# Side-chain swaps in a nanobody against a bacterial four helix bundle protein

Target, a bacterial four helix bundle protein: MQDFRNLEVWKLAHQFTLIVYEVTKVFPGDERFGLVSQLRRASCSIGSNLAEGCGRGSDADFARFVQMSQGSASEVDYQLLLSRDLGFLPDEEYQTITEKLGSTRRMLNALLSRLRKS

Starting binder, a 120-residue nanobody (VHH): QVQLVESGGGLVQAGGSLRLSCAASGSTSSLHAMGWYRQAPGKQRELVAAIYSSGIPLYGDFVKGRFTISRGNAKNTVYLQMNSLSVEDTAVYYCAASTDERRSGGFAYWGQGTQVTVSS

In silico complex, binder last:
């Protein structure tokens, strides 16, 4: 078993999630239990699935949890786009945050590839 | 209302360093974020760095670890330490701020800008 704190992709996912919490603080109050809650839950799931996978006994189980993290990242990608289109997230912040999500997704792909040992 | 005053711009040789400062005054108790944007002639404005009231930073990808944003002790001042400067960093740098009292996103308050010029 690995300590998830040593995974570079987990470090990126964690920092990304902290940014999501910050930017959603200024979303409209009406979104507190809507888009704010959904974004925070989905972004947190990226790191949570990685941590759970580290606690598993096989690379096959770990790979399953990495795939769950990939799914959560796709969900966040859409929710960020929606946030920009609704006017909650300015274009420049949206671009920078999406680039960080992109980096996290590329590292998830690389990790999954390593675990599957093609 | 928030007023922003920038300082620290100027001319510097490639490879050198500059430190930009921005002081906020006025209704600063609701500041959510402060940061730096830049715009070179003929280019679109881009985010350089932001720092949220929690101390969490966000950097543009082009920064690549060369710049560090920080807040002063009173939290109404932000600094941008710029190291390893290259000619591509030549631009007008703007301090910007947002408050948690806004309903539309984005940085509502802007300084007048300070020129940074990097010579080769």
């Amino acid at each position: 078993m690995q300590d998830f704190r040593n995974l570079e992709v987990w470090k990126l996912a964690h920092q990304f999630t902290l940014i999501v919490y910050e930017v959603t603080k200024v979303f409209p109050g009406d979104e507190r239990f809507g888009l704010v809650s959904q974004l925070r839950r989905a972004s947190c799931s990226i790191g949570s699935n990685l941590a759970e996978g580290c606690g598993r006994g096989s690379d096959a189980d770990f790979a399953r949890f990495v795939q769950m993290s990939q799914g959560s990242a796709s969900e966040v990608d859409y929710q960020l786009l929606l946030s920009r289109d609704l006017g909650f997230l300015p274009d420049e912040e949206y671009q920078t945050i999406t680039e960080k999500l992109g980096s996290t997704r590329r590292m998830l792909n690389a990790l999954l590839s390593r675990l599957r040992k093609s | 209302q928030v007023q922003l005053v920038e300082s620290g711009g100027g001319l510097v040789q490639a490879g050198g360093s500059l430190r930009l400062s921005c002081a906020a005054s006025g209704s600063t108790s609701s500041l959510h974020a402060m940061g730096w944007y830049r715009q070179a002639p003929g280019k679109q404005r881009e985010l350089v760095a932001a720092i949220y009231s929690s101390g969490i930073p966000l950097y543009g990808d082009f920064v690549k670890g060369r710049f560090t944003i920080s807040r002063g002790n009173a939290k109404n001042t932000v600094y941008l330490q710029m190291n390893s400067l290259s000619v591509e960093d030549t631009a007008v740098y703007y301090c910007a701020a947002s408050t948690d009292e806004r309903r539309s996103g984005g940085f509502a308050y802007w300084g007048q800008g300070t020129q940074v010029t990097v010579s080769s």

The site spans two helical stretches of the target, L18 to V26 and E92 to K100. Binder H32 in CDR1 and Y52, S54 and I56 in CDR2 gather around target E22, while binder L58 reaches both stretches. The binder's framework residues Y37, R45, L47 and D61 lie along the second. Numbering is sequential along each chain and follows no antibody scheme.

All structures and binding outcomes here are computational estimates, and none has been measured. Each mutant is built on the current lead and compared with it, beginning with the starting design.

## Mutant 1: D100G

D100G in CDR3 leaves predicted binding about the same. The aspartate only grazes target V26, and so does the glycine, which suggests that this side chain contributes little. The starting design remains the current lead.

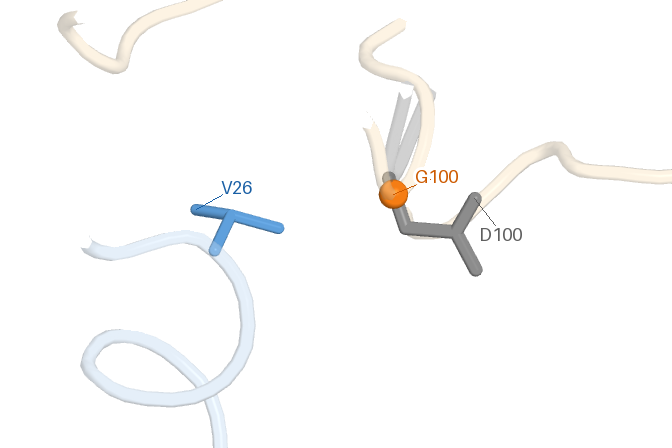
D100G beside target V26, with the old side chain in gray, the new one in orange and the target in blue. In every panel, a dashed line is a polar contact in that particular model; a bond that most other predictions lack is treated as absent in the text.

## Mutant 2: L58N

The CDR2 swap L58N is predicted to impair binding severely. Leucine rests against target I19, T96 and K100, whereas the asparagine mutant cannot be placed reliably on the target. A polar amide probably suits this patch of methyl and methylene groups poorly. L58 stays.

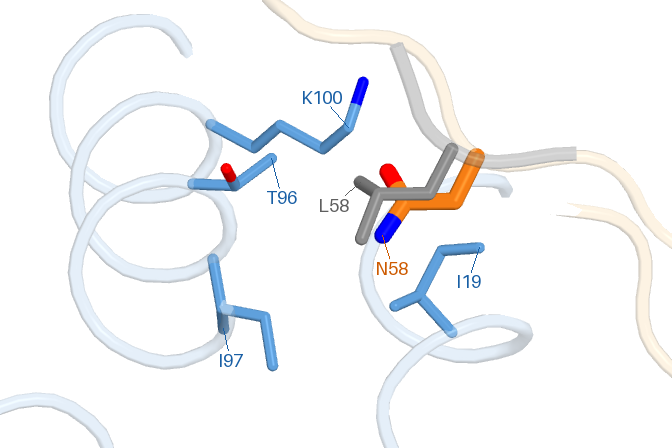
L58N among target I19, T96, I97 and K100.

## Mutant 3: D100S

With D100S, predicted binding is essentially unchanged. Serine brushes target V26 as lightly as aspartate does. Binder H32 picks up packing against target E22 without evident benefit, and the swap is not kept.

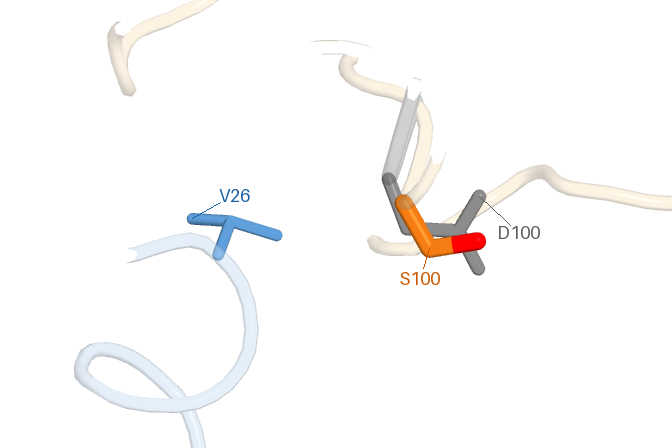
D100S next to target V26.

## Mutant 4: I56K

I56K in CDR2 is predicted to impair binding greatly. Isoleucine lies against target L18 and E22, and with lysine no dependable complex emerges. Although lysine could in principle pair with that glutamate, branched, nonpolar packing seems to matter more here. The current lead keeps I56.

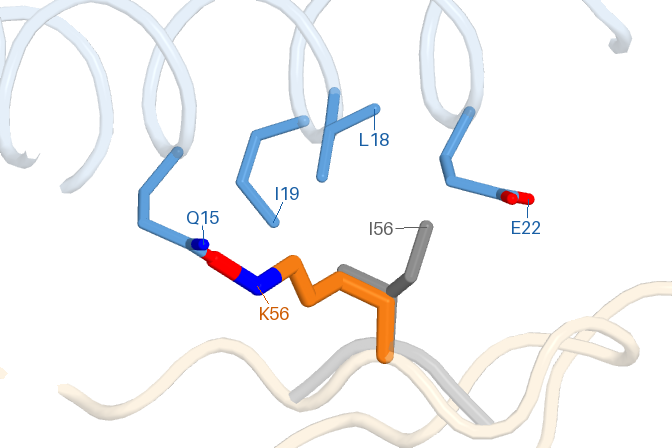
I56K with target Q15, L18, I19 and E22.

## Mutant 5: H32R

In CDR1, H32R is predicted to impair binding. Histidine hydrogen-bonds to the backbone of target E22 and sits against target K25 and V26. Arginine retains only V26 from this set and forms a salt bridge with target E93. The new charge pair apparently does not repay the lost fit, so H32 stays.

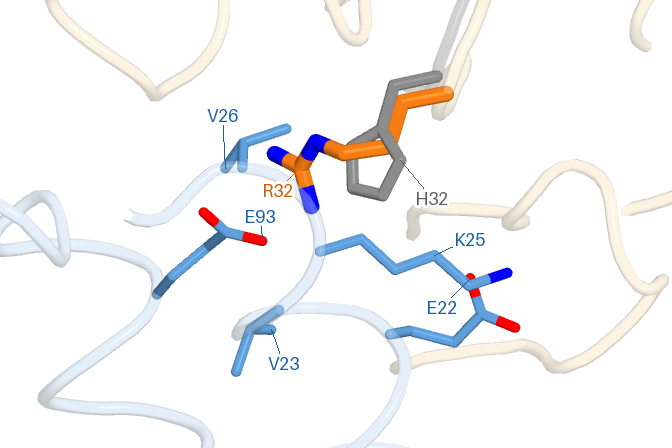
H32R with target E22, V23, K25, V26 and E93.

## Mutant 6: Y52R

A large loss of predicted binding follows Y52R in CDR2. Tyrosine contacts target E22 and V23 and hydrogen-bonds to target E93, but the arginine mutant has no reliable binding mode. Even with glutamates nearby, a flexible cation seems a poor substitute for the ring. The swap is dropped.

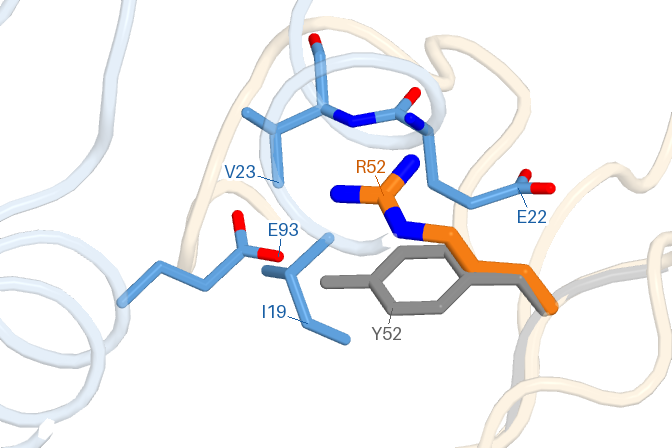
Y52R laid onto the earlier design's pose, with target I19, E22, V23 and E93.

## Mutant 7: D100E

D100E is predicted to improve binding greatly, and this mutant becomes the current lead. Where aspartate grazes target V26, glutamate grazes target K25. Elsewhere, binder H32 gains packing with target E22, and binder R103 with target V26. Binder Y52 loses target V23, and binder D61 loses its salt bridge to target K100.

Since glycine and serine change little, the longer acid may help by bringing its charge nearer target K25 or by repositioning CDR3. The contacts alone do not explain so large a gain.

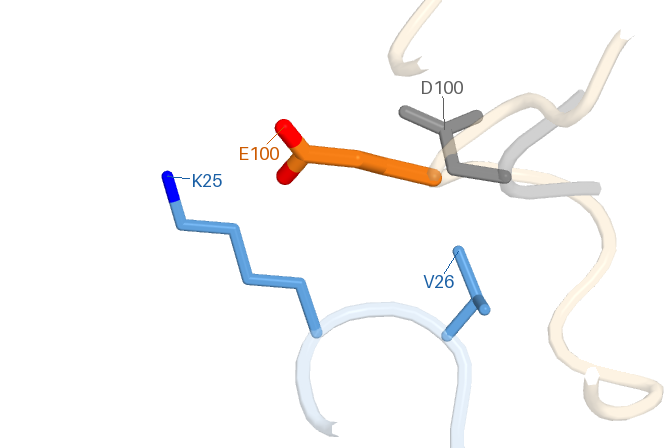
D100E near target K25 and V26.

## Mutant 8: P57M+S98T+S104G

Together, P57M+S98T+S104G are predicted to improve binding, and all three enter the current lead. Before and after, binder position 57 in CDR2 only skims target I19, and position 98 in CDR3 only skims target V26.

Binder S104 has marginal contact with target V26 and G87, whereas G104 forms a hydrogen bond with V26, backbone to backbone. Binder Y37 also gains packing with target E93, and binder D61 recovers its salt bridge to target K100. Glycine's flexibility may let the loop approach more closely, but no single swap can be credited.

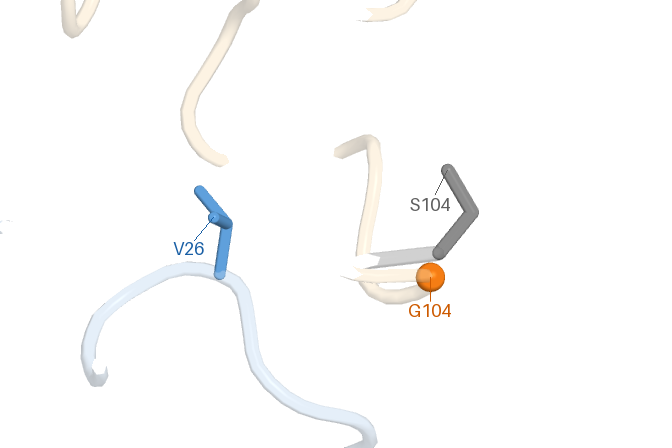
S104G beside target V26.

## Mutant 9: Y52R

On the updated lead, Y52R is again predicted to impair binding sharply. Tyrosine's listed partners have narrowed to target E22, yet arginine still leaves the complex without a trustworthy arrangement. The ring's fit against that glutamate may be important in itself. Y52 is retained.

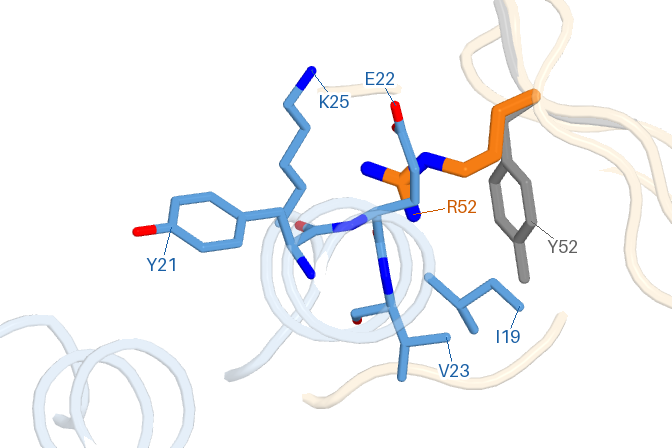
Y52R laid onto the earlier design's pose, with target I19, Y21, E22, V23 and K25.

## Mutant 10: G106D

Predicted binding falls steeply with G106D in CDR3. Glycine lightly touches target V26, F88, P90 and E93, while aspartate grazes only P90. Binder G105 loses a backbone hydrogen bond to target V26, and binder H32 loses packing with target E22. Added bulk, or negative charge near target E93, may displace the loop. G106 stays.

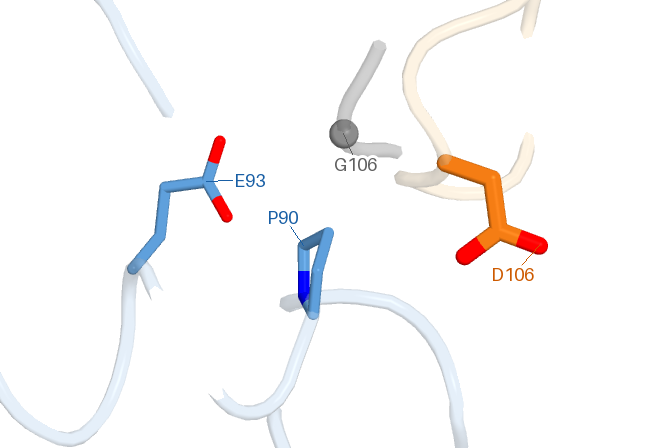
G106D with target P90 and E93.

## Mutant 11: Y52N+Y59A+T98I

The combination Y52N+Y59A+T98I is predicted to impair binding heavily and is discarded. In the current lead, Y52 leans on target E22, Y59 makes a backbone hydrogen bond to target K100, and T98 skims target V26. The mutant's placement is too uncertain to assign contacts. Losing the Y52 ring is a plausible cause, though the effects cannot be separated.

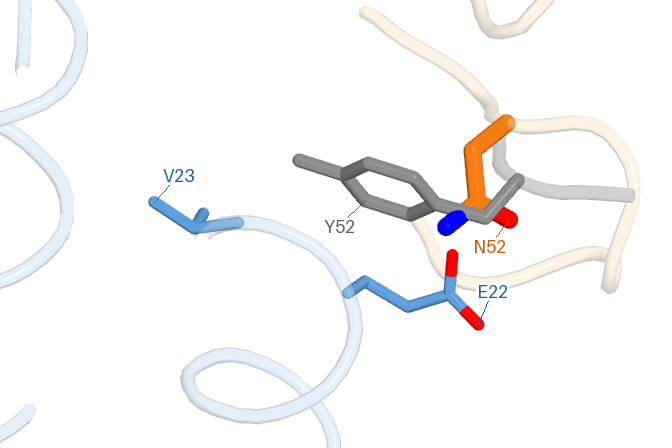
Y52N beside target E22 and V23.

## Mutant 12: A33S

A33S in CDR1 is predicted to improve binding and joins the current lead. Neither alanine nor serine holds a steady contact with the target, so the effect appears indirect. In CDR3, binder G105 gains a backbone-to-backbone hydrogen bond with target F27. Meanwhile, binder G104 and G105 give up theirs with target V26, and binder R103 loses its bond to the backbone of target K25. How the added hydroxyl brings this about is unclear.

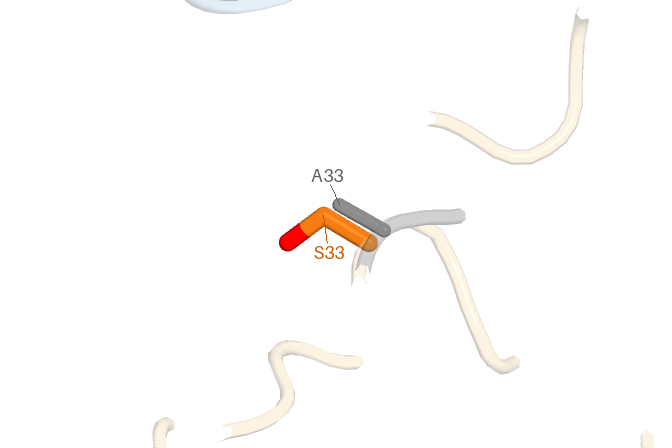
A33S, with no target residue close enough to be drawn.

## Mutant 13: Y52R+R103Q+G106S

Binding is predicted to be much weaker with Y52R+R103Q+G106S. Beforehand, binder Y52 presses on target E22, while R103 and G106 just reach target G29 and V26, respectively. Afterwards, no bound arrangement is credible. Y52R alone has this effect on earlier leads, so little can be inferred about the other two swaps. None is kept.

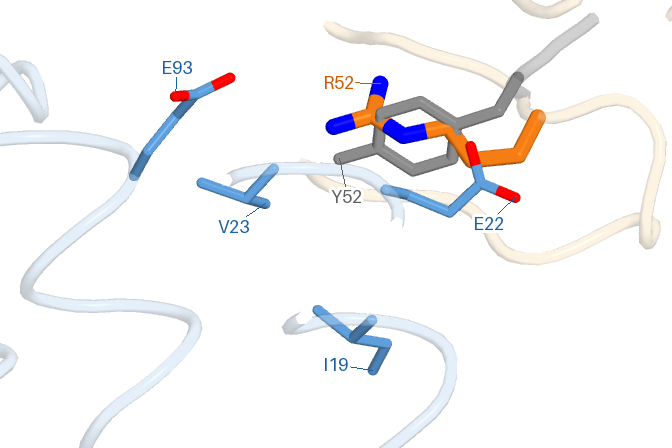
Y52R with target I19, E22, V23 and E93.

## Mutant 14: L58G

L58G is predicted to impair binding drastically. It removes the side chain that spans target I19, T96 and K100, and the nanobody no longer settles into a reliable position. Taken with L58N, this suggests that the position needs nonpolar bulk. The current lead is unchanged.

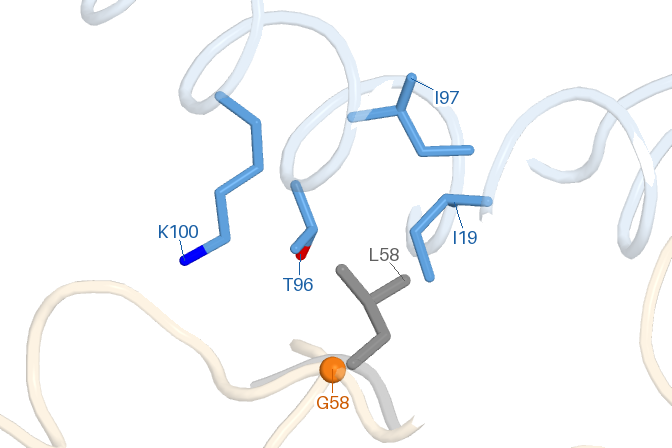
L58G laid onto the earlier design's pose, with target I19, T96, I97 and K100.

## Mutant 15: S54Y

For S54Y in CDR2, the prediction is a large loss of binding. Serine hydrogen-bonds to target E22, while tyrosine makes a backbone hydrogen bond to it and lies against it. Binder I56 and L58 gain packing with target I19 and I97, respectively, and binder E100 forms a salt bridge with target K25.

However, binder H32 and R45 lose packing with target E22 and E92, respectively, and binder G105 loses its bond to target F27. The bulky ring may shift the whole nanobody into a poorer fit despite the new contacts. S54 stays.

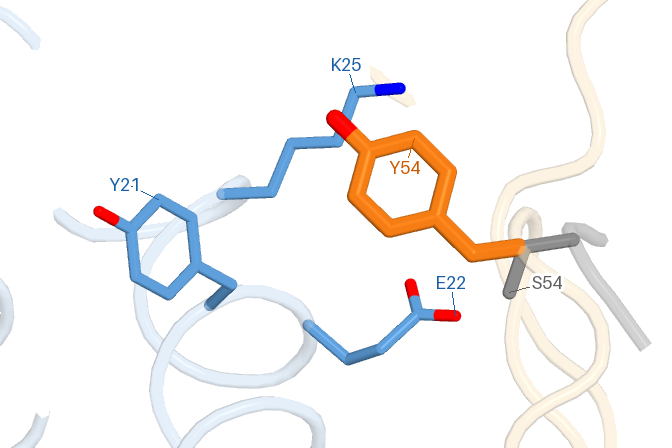
S54Y with target Y21, E22 and K25.

## Mutant 16: L58Q+G104A+G106L

L58Q+G104A+G106L is predicted to impair binding severely and is set aside. In the current lead, L58 nestles against target I19, T96 and K100, G104 brushes target F27 and G29, and G106 brushes target V26. The mutant yields no dependable geometry. Its outcome agrees with the single swaps at binder positions 58 and 106, but each swap's share is unknown.

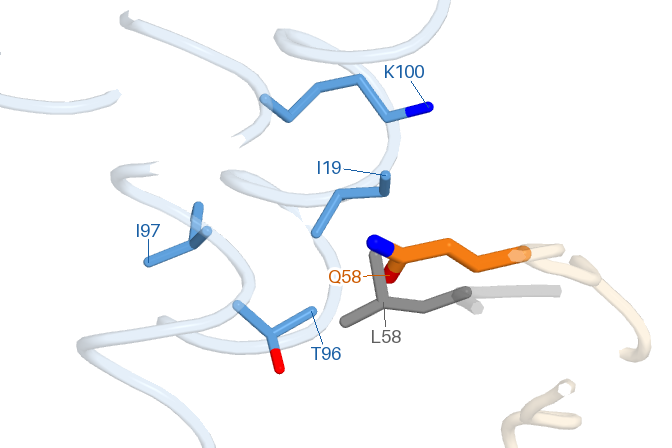
L58Q among target I19, T96, I97 and K100.

## Mutant 17: H32L

H32L is predicted to impair binding greatly. Histidine bonds to the backbone of target E22 and fits against E22, K25 and V26, whereas leucine merely grazes V26. The CDR3 backbone bonds shift from target F27 back to V26, binder F107 gains packing with target E93, and binder R45 loses packing with target E92. Alongside H32R, this points to a need for histidine's compact, hydrogen-bonding ring. H32 is retained.

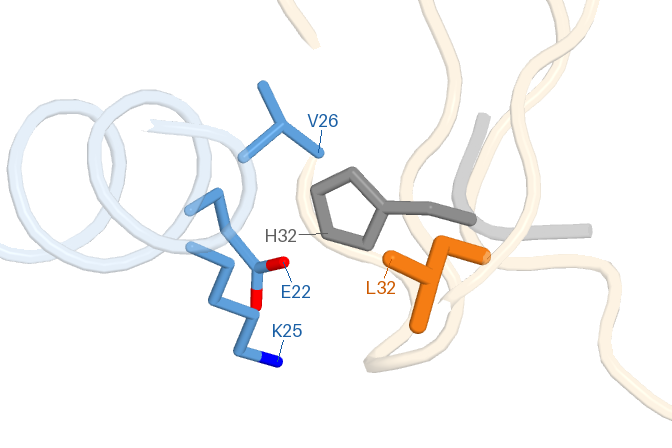
H32L with target E22, K25 and V26.

## Final design: A33S+P57M+S98T+D100E+S104G

The best design overall is mutant 12: QVQLVESGGGLVQAGGSLRLSCAASGSTSSLHSMGWYRQAPGKQRELVAAIYSSGIMLYGDFVKGRFTISRGNAKNTVYLQMNSLSVEDTAVYYCAATTEERRGGGFAYWGQGTQVTVSS

It is predicted to bind far better than the starting design, and its interface is modelled with confidence.

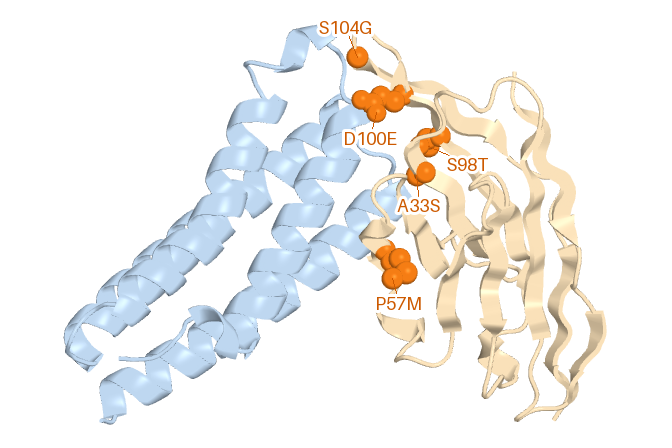
The whole final complex, with the target in pale blue, the binder in pale orange and side chains that differ from the start as orange spheres.

## What this target wants from a binder

The predictions favor a close fit around target E22, with histidine at binder position 32, tyrosine at 52, a small hydrogen-bonding serine at 54 and a nonpolar isoleucine at 56. Leucine at 58 links target I19 to T96 and K100. Binder Y37, R45, L47, Y59 and D61 cover the target from E92 to K100, with salt bridges at both ends, though none of these is varied alone.

The predicted gains come from positions with little initial contact: glutamate at binder 100, serine at 33, and M57, T98 and G104 as a group. The modelled interface also favors a glycine-rich CDR3 whose backbone can bond to target V26 or F27.

The predictions argue against polar or missing side chains at binder 58, lysine at 56, a bulky ring at 54 and aspartate at 106. They also disfavor leucine at 32 and arginine at 32 or 52. Although the site is rich in glutamates, trading a well-fitted side chain for a positive charge lowers predicted binding wherever it is tried.